# Mutating an antibody Fv against a polymer-forming cytoskeletal protein

The target was the polymer-forming cytoskeletal protein from Candidatus Pelagibacteraceae.

Target sequence: MVNKTKSVLVSDVKIKGNITEKESIIIDGEIEGNINAEIVETFENSFVKGNIKSKETVIGGKLKGNIDSDSVHIKKTADVDGAIKQKTLSIEEGSLLTIKTEIKK

Starting Fv, numbered sequentially along each chain: VH: QVQLQQSGAELSKPGASVKMSCKASGYGLRYVYMHWIKQRPGQGLEWIGYIYLKDGDTEYNQNFKDKATLTADKSSSTAYMELSSLTSEDSAVYYCAREHAFAFYWGQGTTLTVSS VL: DIQLTQSPSSLAVSAGDNVTMSCKSSQSLYSSKYKINILAWYQQKPGQSPKLLIYWASRRESGVPDRFTGSGSGTDFTLTISRVQVEDLAIYYCHQLYDGSTFGGGTKLEIK

Here is the predicted structure of the unmutated complex.
């Protein structure tokens, strides 16, 4: 069955190592390593320890590490500790943030 | 996150065509699969088909191949469904839904009434 | 085509009761690629569009009360609502996206 092969789902696993996807990745598990995709989204139960590079990042879970993205959206369920390098940043009320930010040129 | 706004209610006559719209807004819109679902009054949910907004790729439920035509405008993140050769059996609420993480996030619905 | 069979078609209970409803699939919905069961549950209150309750068979959508529990795997799935409240009056649909898109026939929940 070839259906929606452009999204990669990581659930209920702990992964050590780097993950690269062409289009998008959705994370609801534990990742120790770096993530590269055009869209990176993390769900409420996720824990990412490492850096994210993307065009669009949506954080809904726990992140210890840095984000380098054109667009960053931090959901109210997020707990982010790290540096964010972005063109645009949107933060929902209720998120837990220990962050430094820098605008990309 | 993604919000879906559907076009308003339609009143049509048998034999006519109608085109309704579904606009996506919010975050995460780069890769959107937009589905359409029919629900007649007091009845269950019938999947019509989907369109991938990025490239216009479509798949249809066989029962709707000669009834529905799905199109999209990528620049406005808007999907369209045209229903042709309307009959009273086409009177229903039509939902658009964005597929995300193998689940549907639903629009508010467009009510179509076909009356003679 | 994958068929989903929901049971019961309807039930009526008192507020505070626990209820369980079933969704059975004609084929396994477990994806070894994604390590999830590709089944969702929706709630449709009168006059409203369907609302996502449960995805991947057992994951609760944000904002959904914890009295809603999804369980099961493969071909047999269950939605349990503990301590049912008056506002839970709705039709509940299961839905698969493993191969194409198929809805169950729904389970109508009424509160006495």
């Amino acid at each position: 069955m070839v259906n929606k092969t452009k999204s990669v789902l990581v659930s209920d696993v702990k992964i050590k190592g780097n993950i690269t996807e062409k289009e998008s990745i959705i994370i609801d598990g534990e990742i120790e390593g770096n993530i590269n995709a055009e869209i990176v989204e993390t769900f409420e139960n996720s824990f990412v320890k490492g850096n994210i590079k993307s065009k669009e990042t949506v954080i809904g879970g726990k992140l210890k590490g840095n984000i380098d993205s054109d667009s960053v959206h931090i959901k109210k369920t997020a707990d982010v500790d790290g540096a964010i390098k972005q063109k645009t940043l949107s933060i929902e009320e209720g998120s837990l943030l220990t962050i430094k930010t820098e605008i990309k040129k | 996150q993604v919000q879906l706004q559907q076009s308003g209610a339609e009143l049509s006559k048998p034999g006519a065509s109608v085109k309704m719209s579904c606009k996506a807004s919010g975050y995460g819109l780069r890769y959107v699969y937009m589905h359409w679902i029919k629900q007649r009054p007091g009845q269950g949910l019938e999947w019509i088909g989907y369109i991938y907004l990025k490239d216009g790729d479509t798949e249809y439920n066989q029962n709707f191949k000669d009834k529905a035509t799905l199109t999209a405008d990528k620049s406005s993140s808007t999907a369209y469904m045209e229903l042709s050769s309307l009959t009273s059996e086409d009177s229903a609420v039509y939902y658009c839904a964005r597929e995300h993480a193998f689940a549907f996030y639903w629009g508010q619905g467009t009510t179509l009434t076909v009356s003679s | 085509d994958i068929q989903l069979t929901q049971s019961p078609s309807s039930l009526a209970v008192s507020a505070g009761d626990n209820v369980t409803m079933s969704c059975k699939s004609s084929q396994s919905l477990y994806s070894s690629k994604y390590k999830i069961n590709i089944l969702a549950w929706y709630q449709q209150k009168p006059g409203q569009s369907p609302k996502l309750l449960i995805y991947w068979a057992s994951r609760r959508e944000s904002g959904v009360p914890d009295r809603f529990t999804g369980s099961g795997s493969g071909t047999d799935f269950t939605l349990t609502i503990s301590r049912v409240q008056v506002e839970d009056l709705a039709i509940y649909y299961c839905h698969q996206l493993y191969d194409g898109s198929t809805f169950g026939g729904g389970t109508k929940l009424e509160i006495k």

All structures and binding outcomes were computed rather than measured.

1. Light-chain Y34N+K35R gave a large predicted improvement in binding over the start and became the current lead. Tyr34 had hydrogen-bonded to the backbone of target Ser7; Asn34 bonded to that of Val8 and packed against both residues. Arg35 formed a salt bridge to target Asp12 that lysine had lacked. The pose also shifted, and neither mutation could be credited alone.

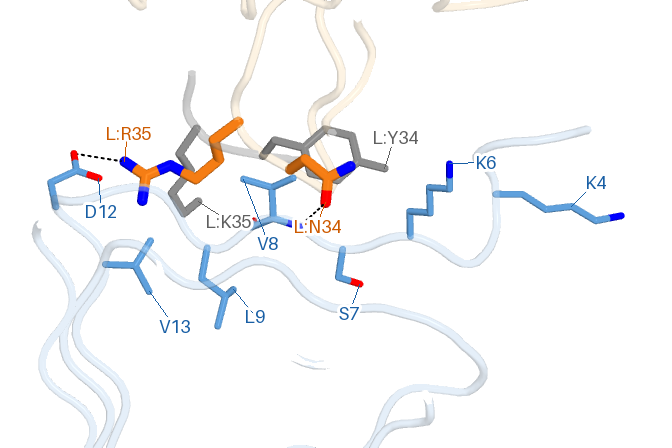
Light-chain Y34N+K35R near target Ser7, Val8 and Asp12, with old side chains gray, new ones orange and target residues blue. The close-ups each come from a single predicted structure, whose polar contacts are dashed; only those that persist from model to model count as bonds in the text.

2. Carrying heavy-chain Y31V and light-chain W56I+R59H, the binder was predicted to attach far less firmly. Val31 still touched target Ile39 but could not hydrogen-bond to Glu38. Ile56 met target Leu9 instead of Val8 and Phe43, and His59 lost arginine's salt bridge to target Asp28.

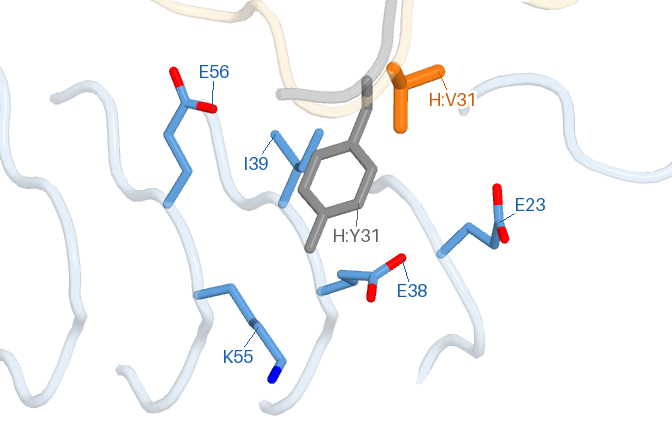
Heavy-chain Y31V near target Glu38 and Ile39.

3. Heavy-chain Y33F+Y52T, compared with the current lead, was predicted to roughly preserve affinity and was not kept. Phe33 left target Val2, and Thr52 lost the hydrogen bond to target Glu23. New packing by heavy-chain Arg30 and Tyr31 may have compensated.

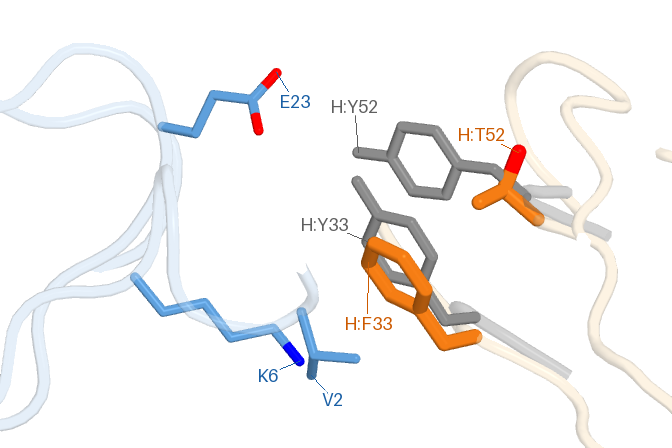
Heavy-chain Y33F+Y52T near target Val2, Lys6 and Glu23.

4. With heavy-chain E99D and light-chain W56I, the predicted result was a large loss of binding. Asp99 kept the charge but lost the salt bridge to target Lys6, perhaps because it was one carbon shorter. Ile56 again gave up target Val8 and Phe43, and the pose moved.

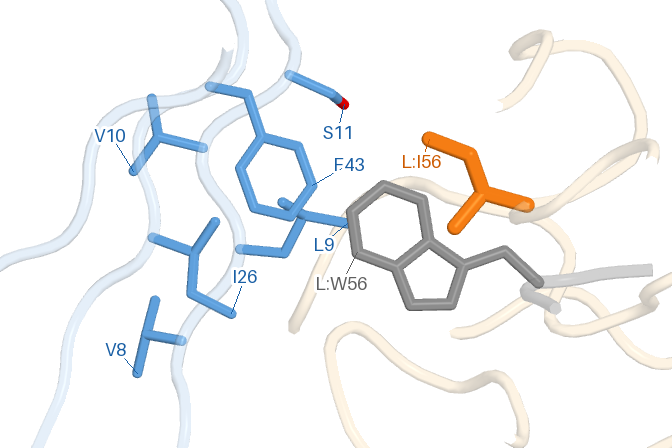
Light-chain W56I near target Val8, Leu9 and Phe43.

5. The variant bearing heavy-chain Y27T+Y31W+Y33D was expected to hold less firmly. Thr27 lost tyrosine's packing against target Val58 and His73, while Trp31 still touched target Glu38 but no longer hydrogen-bonded to it. A new salt bridge from Asp33 to target Lys6 apparently could not offset these losses.

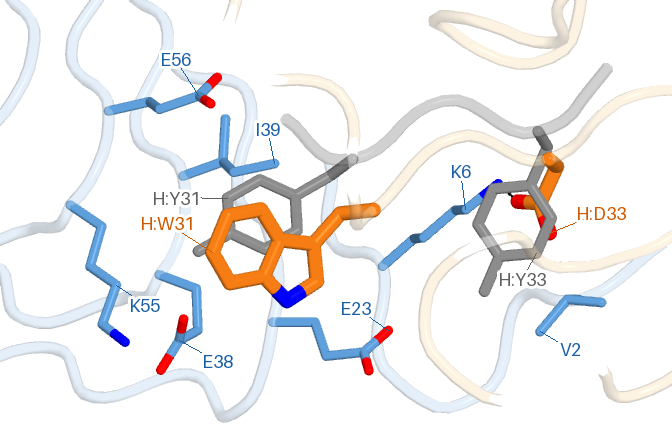
Heavy-chain Y31W+Y33D near target Lys6, Glu38 and Ile39.

6. Heavy-chain Y27Q+E99F was predicted to reduce affinity sharply. Gln27 left target Val58 and His73, and the binder shifted. Phe99 rested against target Asn3 and Thr5 but had no charge to pair with Lys6.

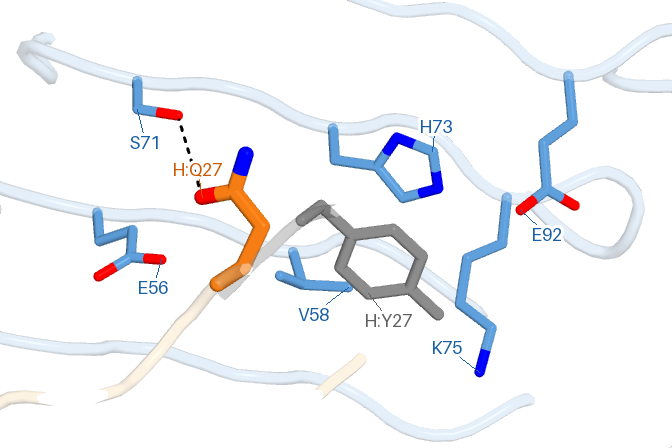
Heavy-chain Y27Q near target Val58 and His73.

7. Taking on heavy-chain Y33E and light-chain S31D improved predicted binding, and this variant became the current lead. Glu33 traded packing against target Val2 for a hydrogen bond to Asn3, while light-chain position 31 made no stable contact before or after. Added negative charge may have suited the target's lysine-bearing N-terminal stretch.

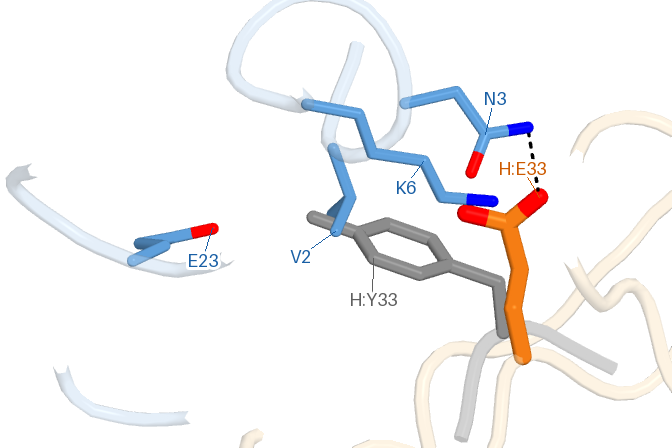
Heavy-chain Y33E near target Val2, Asn3 and Lys6.

8. With heavy-chain Y27N+G28R, the modelled binder attached less firmly. Asn27 kept target His73 but lost Val58. Arg28 picked up that valine, retained the backbone hydrogen bond to target Glu56 and formed a salt bridge with Glu41. However, heavy-chain Arg30 now sat close to target Lys55, so repulsion and the missing ring may have outweighed the gains.

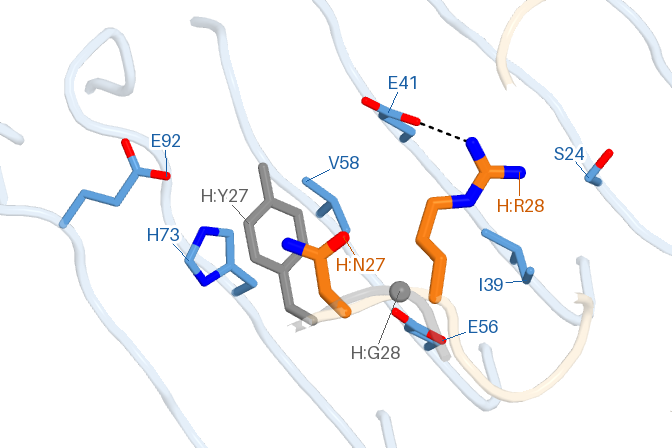
Heavy-chain Y27N+G28R near target Glu41, Val58 and His73.

9. Against the current lead, heavy-chain L29Y+E33T+E99L lowered predicted affinity. Thr33 lost the hydrogen bond to target Asn3, and uncharged Leu99 lost the salt bridge to target Lys6. Leu29 had only grazed target Glu56, and tyrosine found no lasting partner.

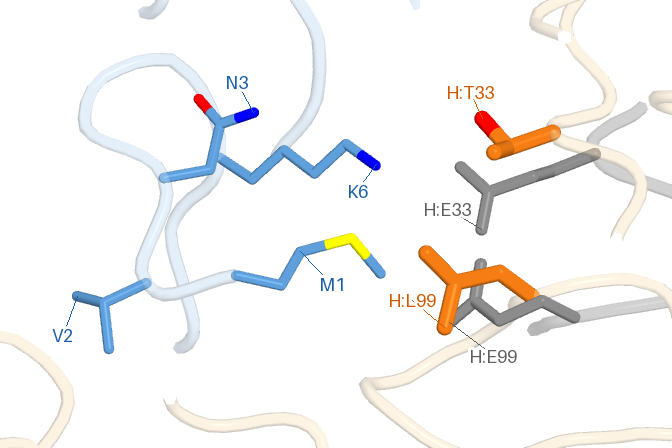
Heavy-chain E33T+E99L near target Asn3 and Lys6.

10. Heavy-chain R30T with light-chain S32P+Y98L left predicted binding about the same and was not kept. Arg30 had formed a salt bridge with target Asp70; threonine instead hydrogen-bonded to target Glu56 and packed against Ile39, plausibly an even exchange. Neither light-chain position engaged the target steadily before or after.

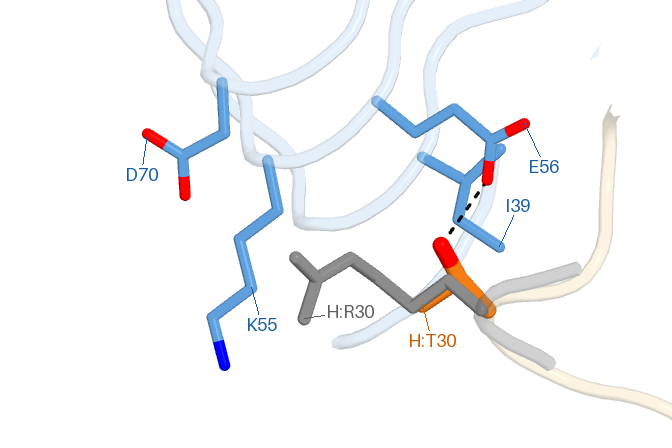
Heavy-chain R30T near target Ile39, Glu56 and Asp70.

11. Carrying heavy-chain K54H+E99W, the binder was expected to grip less firmly. His54 lost a salt bridge to target Glu38, and Trp99 replaced the one to target Lys6 with packing. Heavy-chain Glu33 paired with that lysine instead, without rescuing the variant.

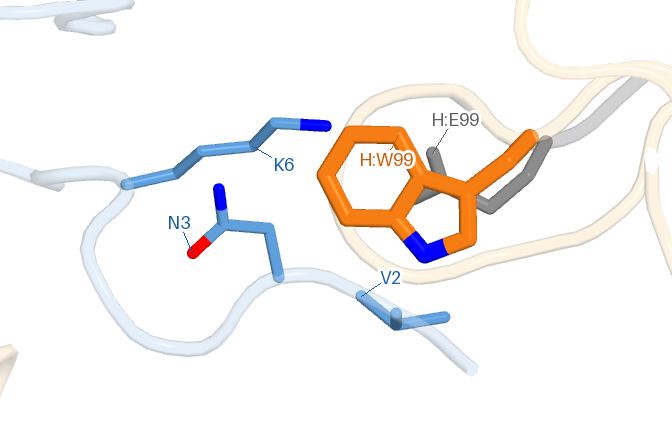
Heavy-chain E99W near target Asn3 and Lys6.

12. Heavy-chain V32Y with light-chain A57G+Y98L was predicted to enhance affinity and became the current lead. None of these positions had made a stable contact, and afterward only Leu98 brushed target Val2. Elsewhere, hydrogen bonds appeared between the heavy-chain Leu29 backbone and target Glu56, and between heavy-chain Tyr52 and target Glu23. The benefit may therefore have been indirect, through loop positioning.

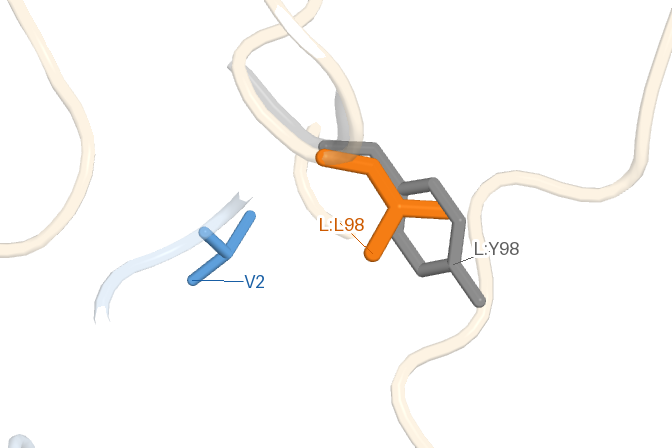
Light-chain Y98L near target Val2.

13. Adding heavy-chain Y27L and light-chain N34V+L97M brought a large loss of predicted binding. Valine, lacking an amide, could not replace Asn34's hydrogen bonds to the backbone of target Lys6 and Val8. Leu27 kept target His73 but lost Val58, and Met97, like leucine, only skimmed target Val2.

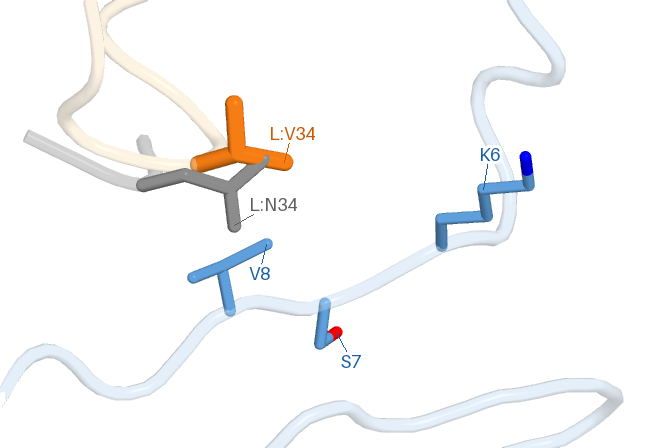
Light-chain N34V near target Lys6, Ser7 and Val8.

14. With heavy-chain G28H and light-chain K33E, the binder was predicted to attach far less firmly. His28 lost the backbone hydrogen bond to target Glu56, as did neighboring heavy-chain Leu29. Glu33 lost lysine's bond to the backbone of target Lys4, plausibly because a carboxylate cannot donate a hydrogen bond.

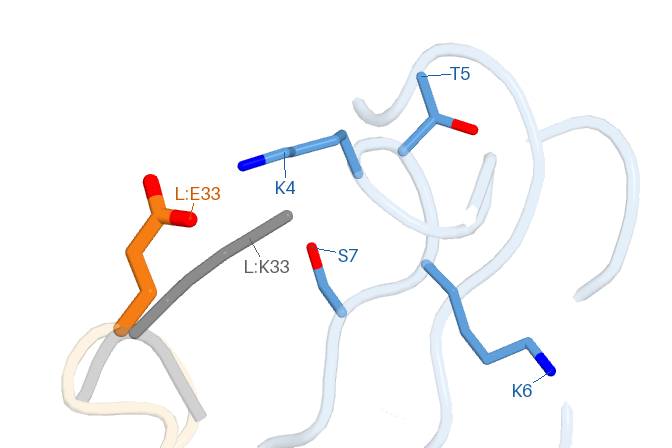
Light-chain K33E near target Lys4 and Lys6.

15. Heavy-chain Y31W with light-chain W56L greatly reduced computed affinity relative to the current lead. Trp31 still touched target Glu38 but lost both the hydrogen bond to it and the packing against Ile39. The smaller Leu56 no longer held target Val8 or Phe43.

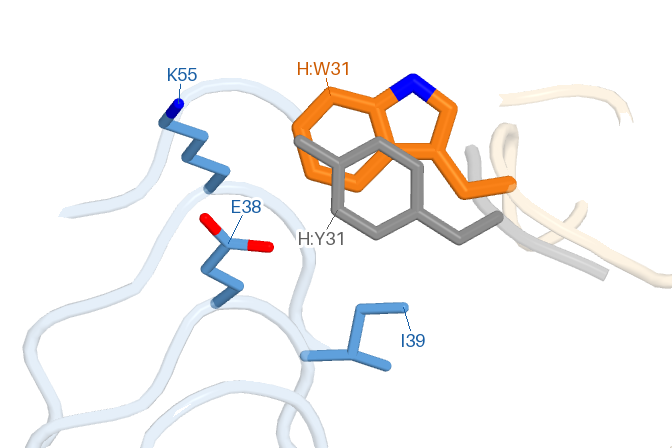
Heavy-chain Y31W near target Glu38 and Ile39.

Variant 12 was the best overall, with a confidently modelled interface and far better predicted binding than the start. It carried heavy-chain V32Y+Y33E and light-chain S31D+Y34N+K35R+A57G+Y98L.

Final Fv: VH: QVQLQQSGAELSKPGASVKMSCKASGYGLRYYEMHWIKQRPGQGLEWIGYIYLKDGDTEYNQNFKDKATLTADKSSSTAYMELSSLTSEDSAVYYCAREHAFAFYWGQGTTLTVSS VL: DIQLTQSPSSLAVSAGDNVTMSCKSSQSLYDSKNRINILAWYQQKPGQSPKLLIYWGSRRESGVPDRFTGSGSGTDFTLTISRVQVEDLAIYYCHQLLDGSTFGGGTKLEIK

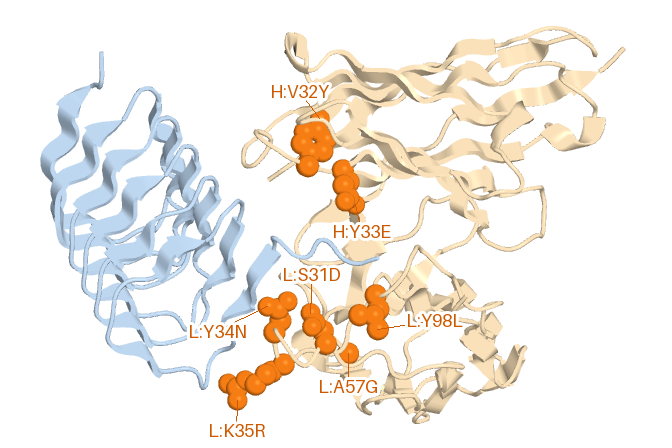
The final complex, with the target pale blue, the binder pale orange and mutated side chains as orange spheres.

For this target, the predictions favored hydrogen-bond donors facing its N-terminal backbone (light-chain Lys33 and Asn34) and a heavy-chain loop whose backbone at positions 28 to 30 met target Glu56. They also favored three aromatic side chains: heavy-chain Tyr27 on target Val58 and His73, heavy-chain Tyr31 on target Glu38 and Ile39, and light-chain Trp56 on target Val8 and Phe43. Long charged side chains completed the pattern, with heavy-chain Glu99 opposite target Lys6, and light-chain Arg35 and Arg59 opposite target Asp12 and Asp28.

Because mutations always came in groups, each preference remained an inference. Together, the predictions argued against shrinking those aromatics, placing tryptophan at heavy-chain 31, shortening or neutralizing heavy-chain Glu99, or giving up backbone hydrogen bonds.